Engineer: The target is bacterial malate--CoA ligase subunit beta: MNFEEHAAKPLLANHGIAVPASRLAKTPDEAAAAASEIGPCVVKAQVPTGKRGKAGGIKLAANADEARTHASNIIGMTIGGWPVEKVMIEAQTPIARELYAAIVNDSASKGPMLLFSPMGGMDVEEAAEADPNAMRHVVIPIAEGLSEAAARQAVSGLDLNAVEDDLVSTLLKLYEAYRALDAELLEINPLVITKDNRVIALDCKLTVDDSAAPRQQEIIGLAAPEKYTTLEAAAAAEGLKYIELGGSVGVLANGAGLTMTTMDAIAHYGGSPANFLEIGGEAYTKAKTALSILLENKNMKSLLVNFCGAFARTDVMAEGVVSAWLELKPDVPIFFTIHGTGEDEAVALVKDRLGIEPFDLMDDAVKAAVAAAAN

The starting minibinder has 72 residues: MTLTELFRLYVNGKIDPEEYVQRLFDIPLFEKMTSQSKRKMFYIYLAYMGGKISGEEAIKQVEELEEIMRNQ

A model of the two together, with the target as the first chain:
Amino acid sequence: MNFEEHAAKPLLANHGIAVPASRLAKTPDEAAAAASEIGPCVVKAQVPTGKRGKAGGIKLAANADEARTHASNIIGMTIGGWPVEKVMIEAQTPIARELYAAIVNDSASKGPMLLFSPMGGMDVEEAAEADPNAMRHVVIPIAEGLSEAAARQAVSGLDLNAVEDDLVSTLLKLYEAYRALDAELLEINPLVITKDNRVIALDCKLTVDDSAAPRQQEIIGLAAPEKYTTLEAAAAAEGLKYIELGGSVGVLANGAGLTMTTMDAIAHYGGSPANFLEIGGEAYTKAKTALSILLENKNMKSLLVNFCGAFARTDVMAEGVVSAWLELKPDVPIFFTIHGTGEDEAVALVKDRLGIEPFDLMDDAVKAAVAAAAN
Amino acid sequence: MTLTELFRLYVNGKIDPEEYVQRLFDIPLFEKMTSQSKRKMFYIYLAYMGGKISGEEAIKQVEELEEIMRNQ
Repeated sequence: MNFEEHAAKPLLANHGIAVPASRLAKTPDEAAAAASEIGPCVVKAQVPTGKRGKAGGIKLAANADEARTHASNIIGMTIGGWPVEKVMIEAQTPIARELYAAIVNDSASKGPMLLFSPMGGMDVEEAAEADPNAMRHVVIPIAEGLSEAAARQAVSGLDLNAVEDDLVSTLLKLYEAYRALDAELLEINPLVITKDNRVIALDCKLTVDDSAAPRQQEIIGLAAPEKYTTLEAAAAAEGLKYIELGGSVGVLANGAGLTMTTMDAIAHYGGSPANFLEIGGEAYTKAKTALSILLENKNMKSLLVNFCGAFARTDVMAEGVVSAWLELKPDVPIFFTIHGTGEDEAVALVKDRLGIEPFDLMDDAVKAAVAAAAN
Repeated sequence: MTLTELFRLYVNGKIDPEEYVQRLFDIPLFEKMTSQSKRKMFYIYLAYMGGKISGEEAIKQVEELEEIMRNQ
């Protein structure tokens, strides 16, 4: 999940990282009112993309009339394929230095990494071309987190002594925010030192791990809007009702009600469902398509199949899933619970074709799928 | 019918999970919602079903979500 600047900065402020005073404005008149309260300001287009300044989406305003004019020109633009529907009116900051700070997921160390550079205000690729050795990398041990000593070392030798304690404090708070928000990326570019030696974040790029959505309920609604995920769009094109939920236990059940009950059981046993998916009454015909959609979800670590019904034959549905599974040959562990019309045939089919014993009790199948996803 | 009215019927035992979900997808506002807002709706449902929040709190959260969606 990506966050727009106006949504991400209050989250930094909640963790004690200084940001300029600002107001969100949806109209030129709101921008003028905000500028009247704030004084000299910056009018900033709010879109979930970078390079807003190059597109003309960031303008200085000395007063309310200039803020109104800039907002009227910026609202309705298209930047990076996004319509600009709102602007942020932000107090101007008297900049002495521009720095770069980020916490990222590092694949090499399999943990968090602090990135710090005295070359802020430009994008990371431009900074790397200007001075490839300017970017400092600090591996953060998961058990201890970012130490004061490591943060101080990261900023050392850069002629920053006047603000060193405040800068170290800011980096420690940045790591705390990264952990508390379940971030994959938390970047401040630029992190500025003001002419009066204050440390202030002038921008924020936040990406939250989609699999953390169940525990980040309070911030989910603040994420940048998207109509469909890639898989949701693919499913909709096939006439499937698919909602990507960000958990790790995939759900395939016959009917909307059983799907919801299965998702609830996963949550009850401490797991998190990867999806909602309804295939309707065409389970045999659509089983391969549904399974293909589910398997493209990279968050999915186990799959739970729950077939139950008096009207739909469970052996027909199981044959659809088994045939698709054998063709697709996925690496994900699969668990079955099957009850109702044709269940003896369905259980035999799954056992004979896949070598998998279906669970008699739904709760046992759920526990097994949750445990497998935890690995 | 609104998202809140439908969810209240479900919480009050007037409709079952199957009817709730089928009617949810027929609500025009739900169809227009972003992926993130639909995900939020499902997490409210799961929190209620898992006993993490009361039916009254869940209904309140759905009402708040619906108000946000109408004002965007």

Where does it sit?

Analyst: Its helices 2 and 4 cover a hydrophobic target patch formed by Ile243, Leu245, Met260 and Phe276. The beginning of helix 4 also hydrogen-bonds to the target loop around Glu226. Every residue numbered above 200 is the target's. All structures and binding outcomes here are computed predictions, not laboratory measurements.

Engineer: With that design as the baseline, what does G50K do?

Analyst: It is predicted to diminish binding. Gly50 in helix 4 makes a backbone hydrogen bond to Asp264, whereas lysine rests against Ala267. The new contact probably fails to repay the lost bond.

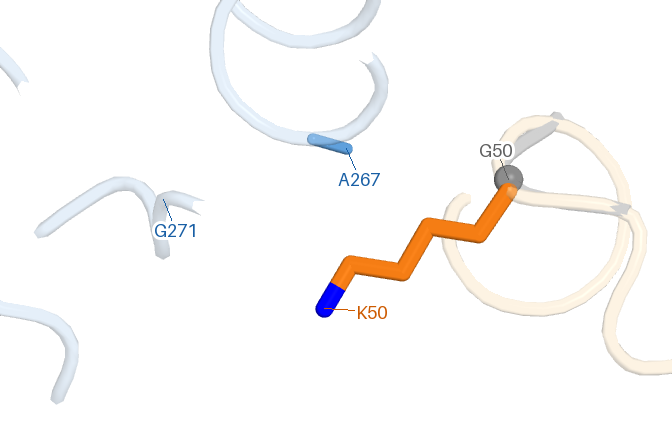
G50K near target Ala267 and Gly271, with the old binder overlaid on the new pose, the old residue gray, the new orange and the target blue. The close-ups each come from a single predicted structure, whose polar contacts are dashed; some don't hold up in repeat predictions, and the text doesn't count them.

Engineer: And R39E+Y43W, both in helix 4?

Analyst: The pair is predicted to destabilize the complex. Glu39 stays against Leu245 but lacks arginine's hydrogen bond to the Glu244 backbone. Trp43 reaches Pro273, giving up tyrosine's bond to the Leu245 backbone and its contacts along the helix bearing Gln217. Either mutation could be responsible.

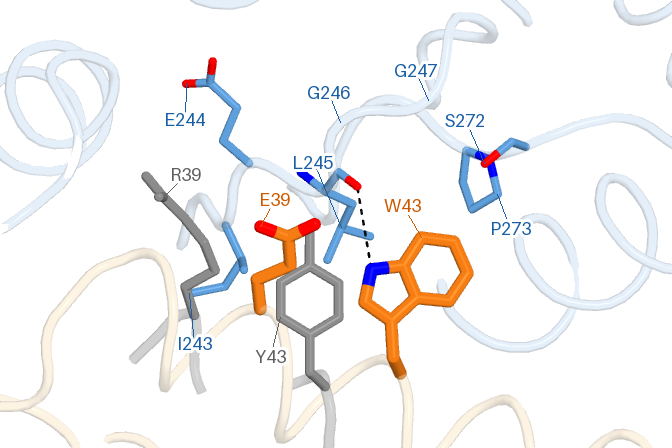
R39E+Y43W beside target Glu244, Leu245 and Pro273.

Engineer: What about K38E+K40Y?

Analyst: Predicted binding diminishes sharply. Lys38 lies against Ile243 in the baseline, while Lys40 has no consistent partner. The variant cannot be placed reliably, so its contacts offer no explanation, though repulsion between Glu38 and nearby Glu232 is plausible.

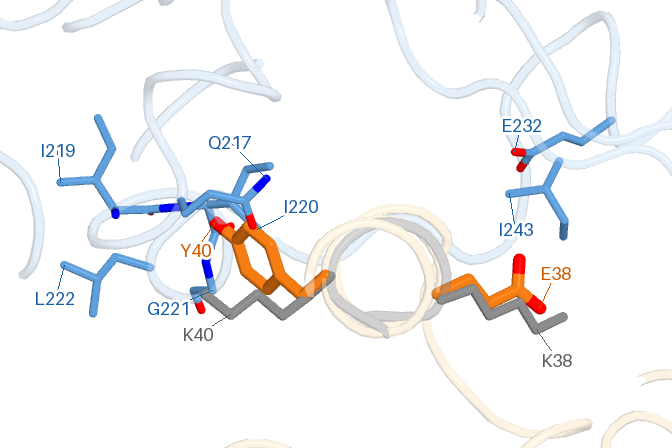
K38E+K40Y superimposed on the earlier pose, near target Gln217, Glu232 and Ile243.

Engineer: How does K38R fare?

Analyst: It is predicted to boost binding and becomes the baseline. Arginine keeps the Ile243 contact, adds Tyr228 and forms a salt bridge with Glu232. Its longer reach and broad charged group seem to suit this spot, although binder Glu31 loses a backbone hydrogen bond to Lys227.

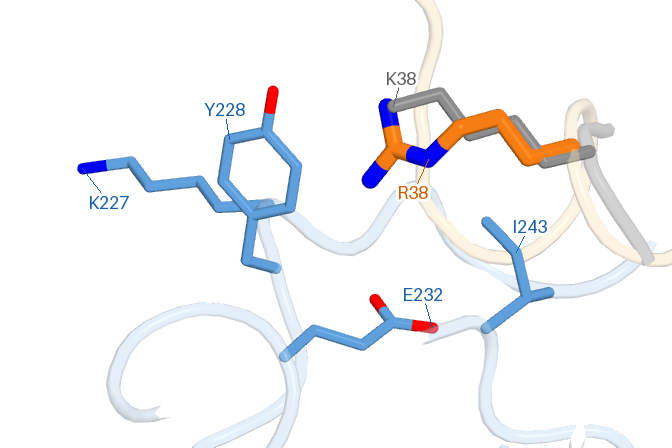
K38R among target Tyr228, Glu232 and Ile243.

Engineer: What happens with K40Q+Y45I?

Analyst: These helix 4 mutations are predicted to stabilize the complex, and both are carried forward. Position 40 loses a faint Gln217 contact, and Ile45 meets Met260 as tyrosine does. Binder Tyr43 shifts its hydrogen bond from the Leu245 backbone to that of Gly246. These small changes do not clearly explain the gain.

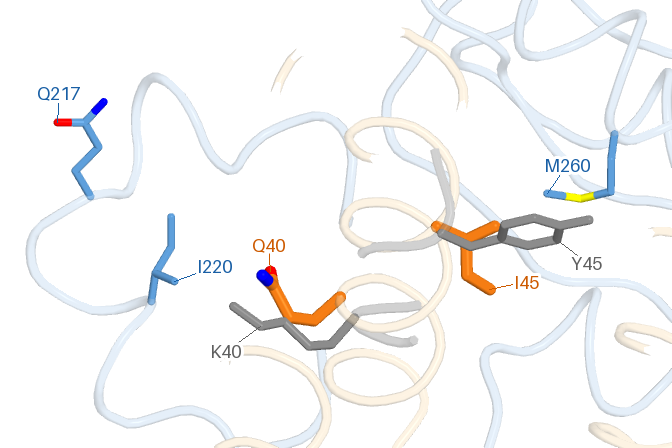
K40Q+Y45I with target Gln217, Ile220 and Met260.

Engineer: And V21W+F25T, in helix 2?

Analyst: The modelled complex is strongly destabilized. Phe25 covers Lys241, Ile243 and Phe276, but threonine makes no lasting contact. Trp21 reaches those residues while abandoning valine's contact with Met260. Extra bulk at 21 apparently cannot replace the ring at 25, though the two effects are not separated.

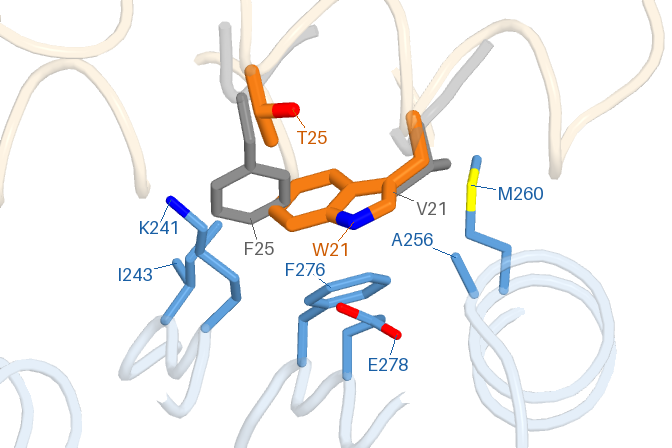
V21W+F25T facing target Lys241, Ile243, Met260 and Phe276.

Engineer: What does F25Q do alone?

Analyst: It is predicted to diminish binding greatly. Glutamine hydrogen-bonds to Glu278 but loses the ring's packing, and binder Arg38 also leaves Ile243. This suggests that covering the hydrophobic patch is worth much more than a polar bond at its edge.

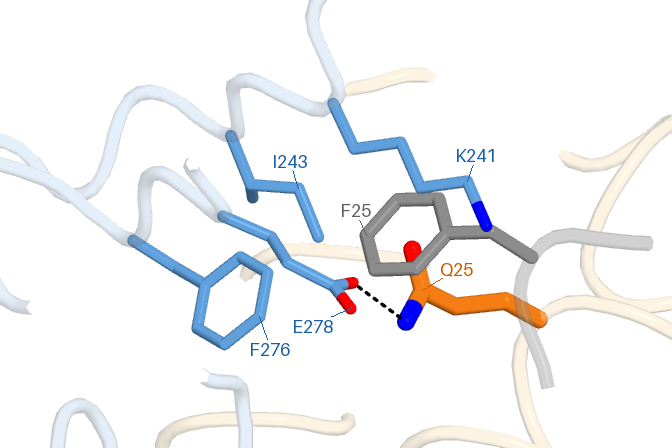
F25Q near target Lys241, Ile243, Phe276 and Glu278.

Engineer: How about P17V+M33A?

Analyst: Predicted binding gets a boost, making this variant the baseline. In helix 2, Pro17 only grazes Gly257, whereas valine settles against Met260. Loop position 33 brushes Lys227 either way. Binder Gln36 and Gln40 gain hydrogen bonds to the Ala224 backbone and Gln217, respectively. Better coverage of Met260 may help, but neither mutation is isolated.

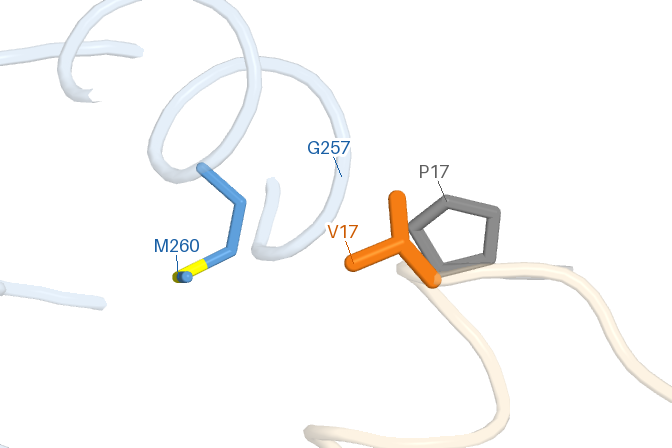
P17V beside target Gly257 and Met260, with the old binder overlaid on the new pose.

Engineer: What comes of K32R+Q61I?

Analyst: Predicted stability is about the same, so the baseline stays. Either side chain at 32, in helix 3, just skims Lys227. In helix 5, Ile61 leans on Gln217 in place of a backbone hydrogen bond. Binder Gln36, Arg39 and Gln40 also lose hydrogen bonds, with no evident net cost.

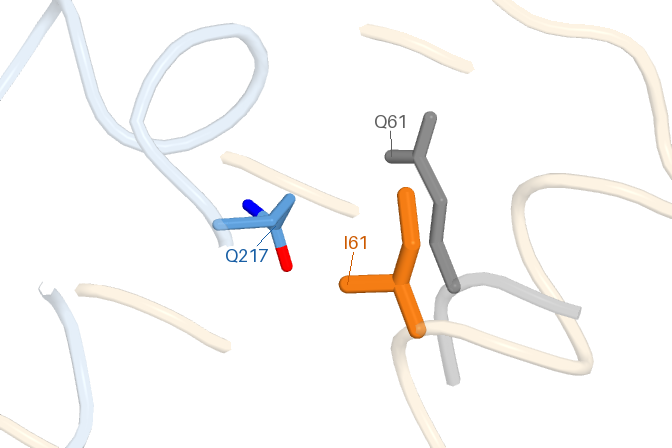
Q61I next to target Gln217.

Engineer: And Y43H+L65V?

Analyst: Expected binding hardly changes, and the pair is not kept. Tyr43 contacts Ala213, Pro214 and Leu245 and bonds to the Gly246 backbone, while histidine merely grazes Leu245. Val65 in helix 5 drops leucine's marginal Gln217 contact. Tyrosine may contribute less than its contacts suggest.

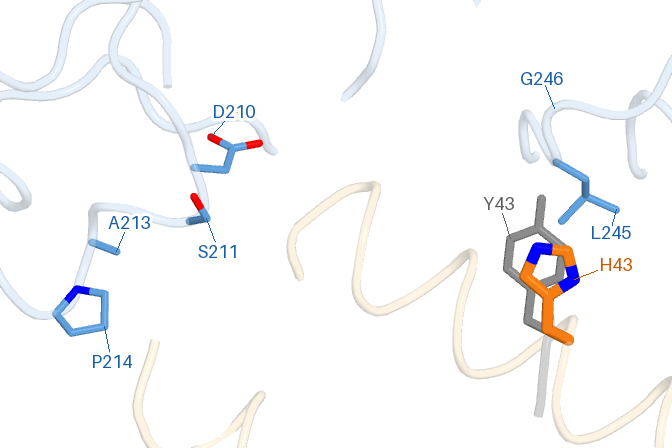
Y43H near target Ala213, Pro214, Leu245 and Gly246.

Engineer: What is the effect of I44D?

Analyst: The modelled complex is about as stable as before, and the baseline holds. Ile44 in helix 4 scarcely reaches Gln217, and aspartate has no regular target partner. The charge is probably tolerated because the position is peripheral.

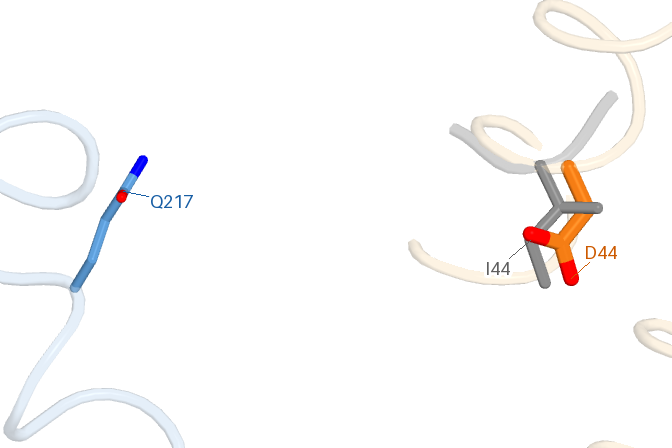
I44D alongside target Gln217.

Engineer: How does Y43R compare?

Analyst: It leaves predicted binding essentially level and is not adopted. Arginine replaces tyrosine's packing and Gly246 bond with a hydrogen bond to the Leu245 backbone. An aromatic ring therefore seems optional here.

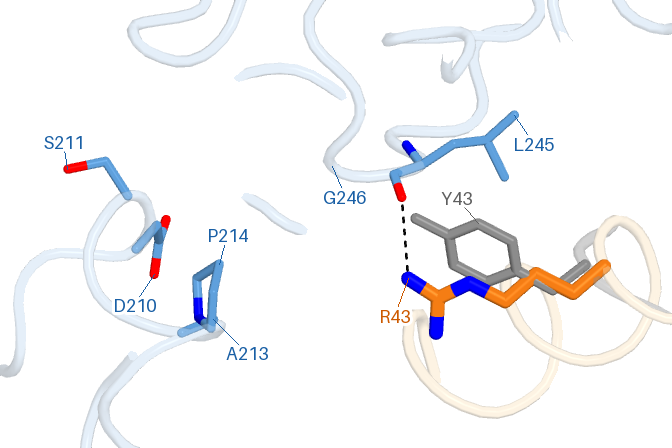
Y43R with target Ala213, Pro214, Leu245 and Gly246.

Engineer: What about V17S+F25Q?

Analyst: This variant is predicted to destabilize the complex. Serine gives up valine's Met260 contact and only brushes Gly257. Gln25 touches Lys241 and Phe276 and bonds to Glu278, but loses Ile243. Binder Phe30 now meets Ile243, and binder Asp26 forms a salt bridge with Lys241, which may cushion the loss of hydrophobic side chains.

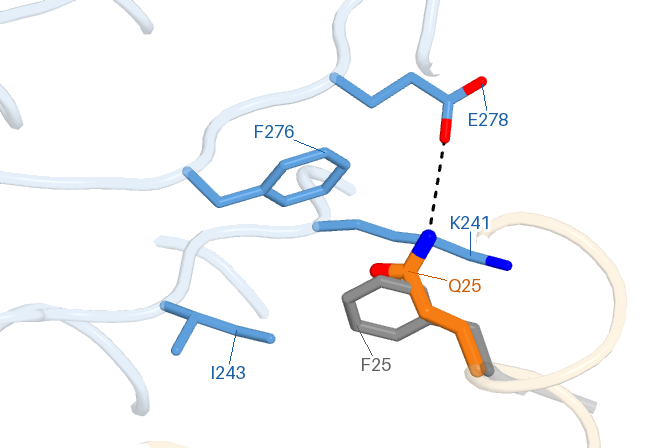
F25Q among target Lys241, Ile243, Phe276 and Glu278.

Engineer: And F25K+E31K?

Analyst: Binding is predicted to diminish severely. The variant has no dependable placement, so its contacts are unknown. Glu31 in helix 3 only skims Lys227 and Tyr228, making the swap of Phe25 for a positive charge beside Lys241 the likelier cause, though that remains an inference.

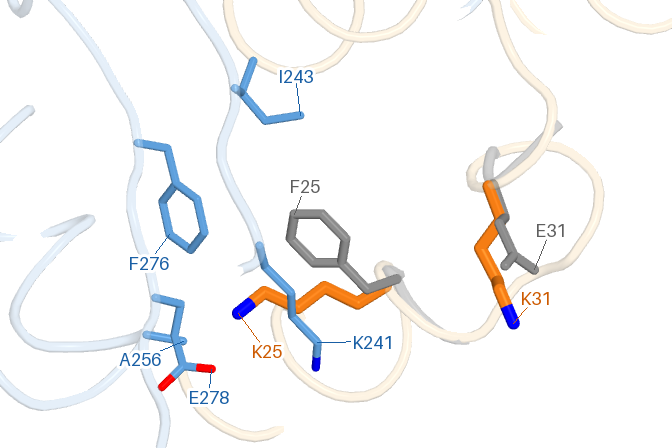
F25K+E31K superimposed on the earlier pose, near target Lys241, Ile243 and Phe276.

Engineer: What does R38E+M49H do?

Analyst: A large destabilization is predicted. Arg38 pairs with Glu232, bonds to the Lys227 backbone and lies against Tyr228 and Ile243. Glutamate loses all of this and puts a negative charge near Glu232. Farther along helix 4, His49 keeps methionine's Asp264 contact but loses Met260. Repulsion fits both variants containing Glu38, although each carries another mutation.

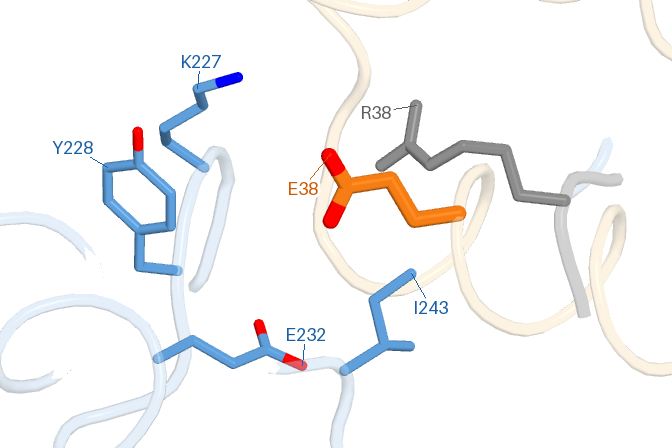
R38E beside target Lys227, Tyr228, Glu232 and Ile243.

Engineer: Which design ranks highest overall?

Analyst: The one carrying P17V+M33A+K38R+K40Q+Y45I, which is predicted to boost binding greatly over the start and has a confidently modelled interface. Its sequence is: MTLTELFRLYVNGKIDVEEYVQRLFDIPLFEKATSQSRRQMFYIILAYMGGKISGEEAIKQVEELEEIMRNQ

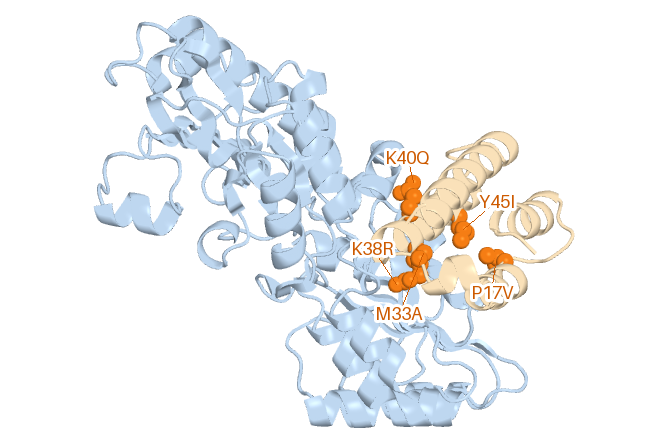
The final complex, with the target pale blue, the binder pale orange and side chains that differ from the start as orange spheres.

Engineer: So what does this target want from a binder?

Analyst: The predictions favor a hydrophobic face with a well-placed positive charge. The clearest preferences are phenylalanine at binder position 25, covering Ile243 and Phe276, and arginine at 38, reaching Glu232. Binder Val17, Val21, Phe42, Ile45, Leu46 and Met49 supply nonpolar contacts around Met260, though their separate contributions are unresolved. Glycine is favored over lysine at 50, where the backbone bonds to Asp264. Binder Ser35 and Gln36 hydrogen-bond to the target loop's backbone, but no variant alters them.

Binder positions 32, 44, 61 and 65 appear tolerant, and 43 accepts histidine or arginine. The predictions argue against polar or charged replacements at 25 and an acid at 38, and, less conclusively, against an acid at 39 or tryptophan at 21 or 43.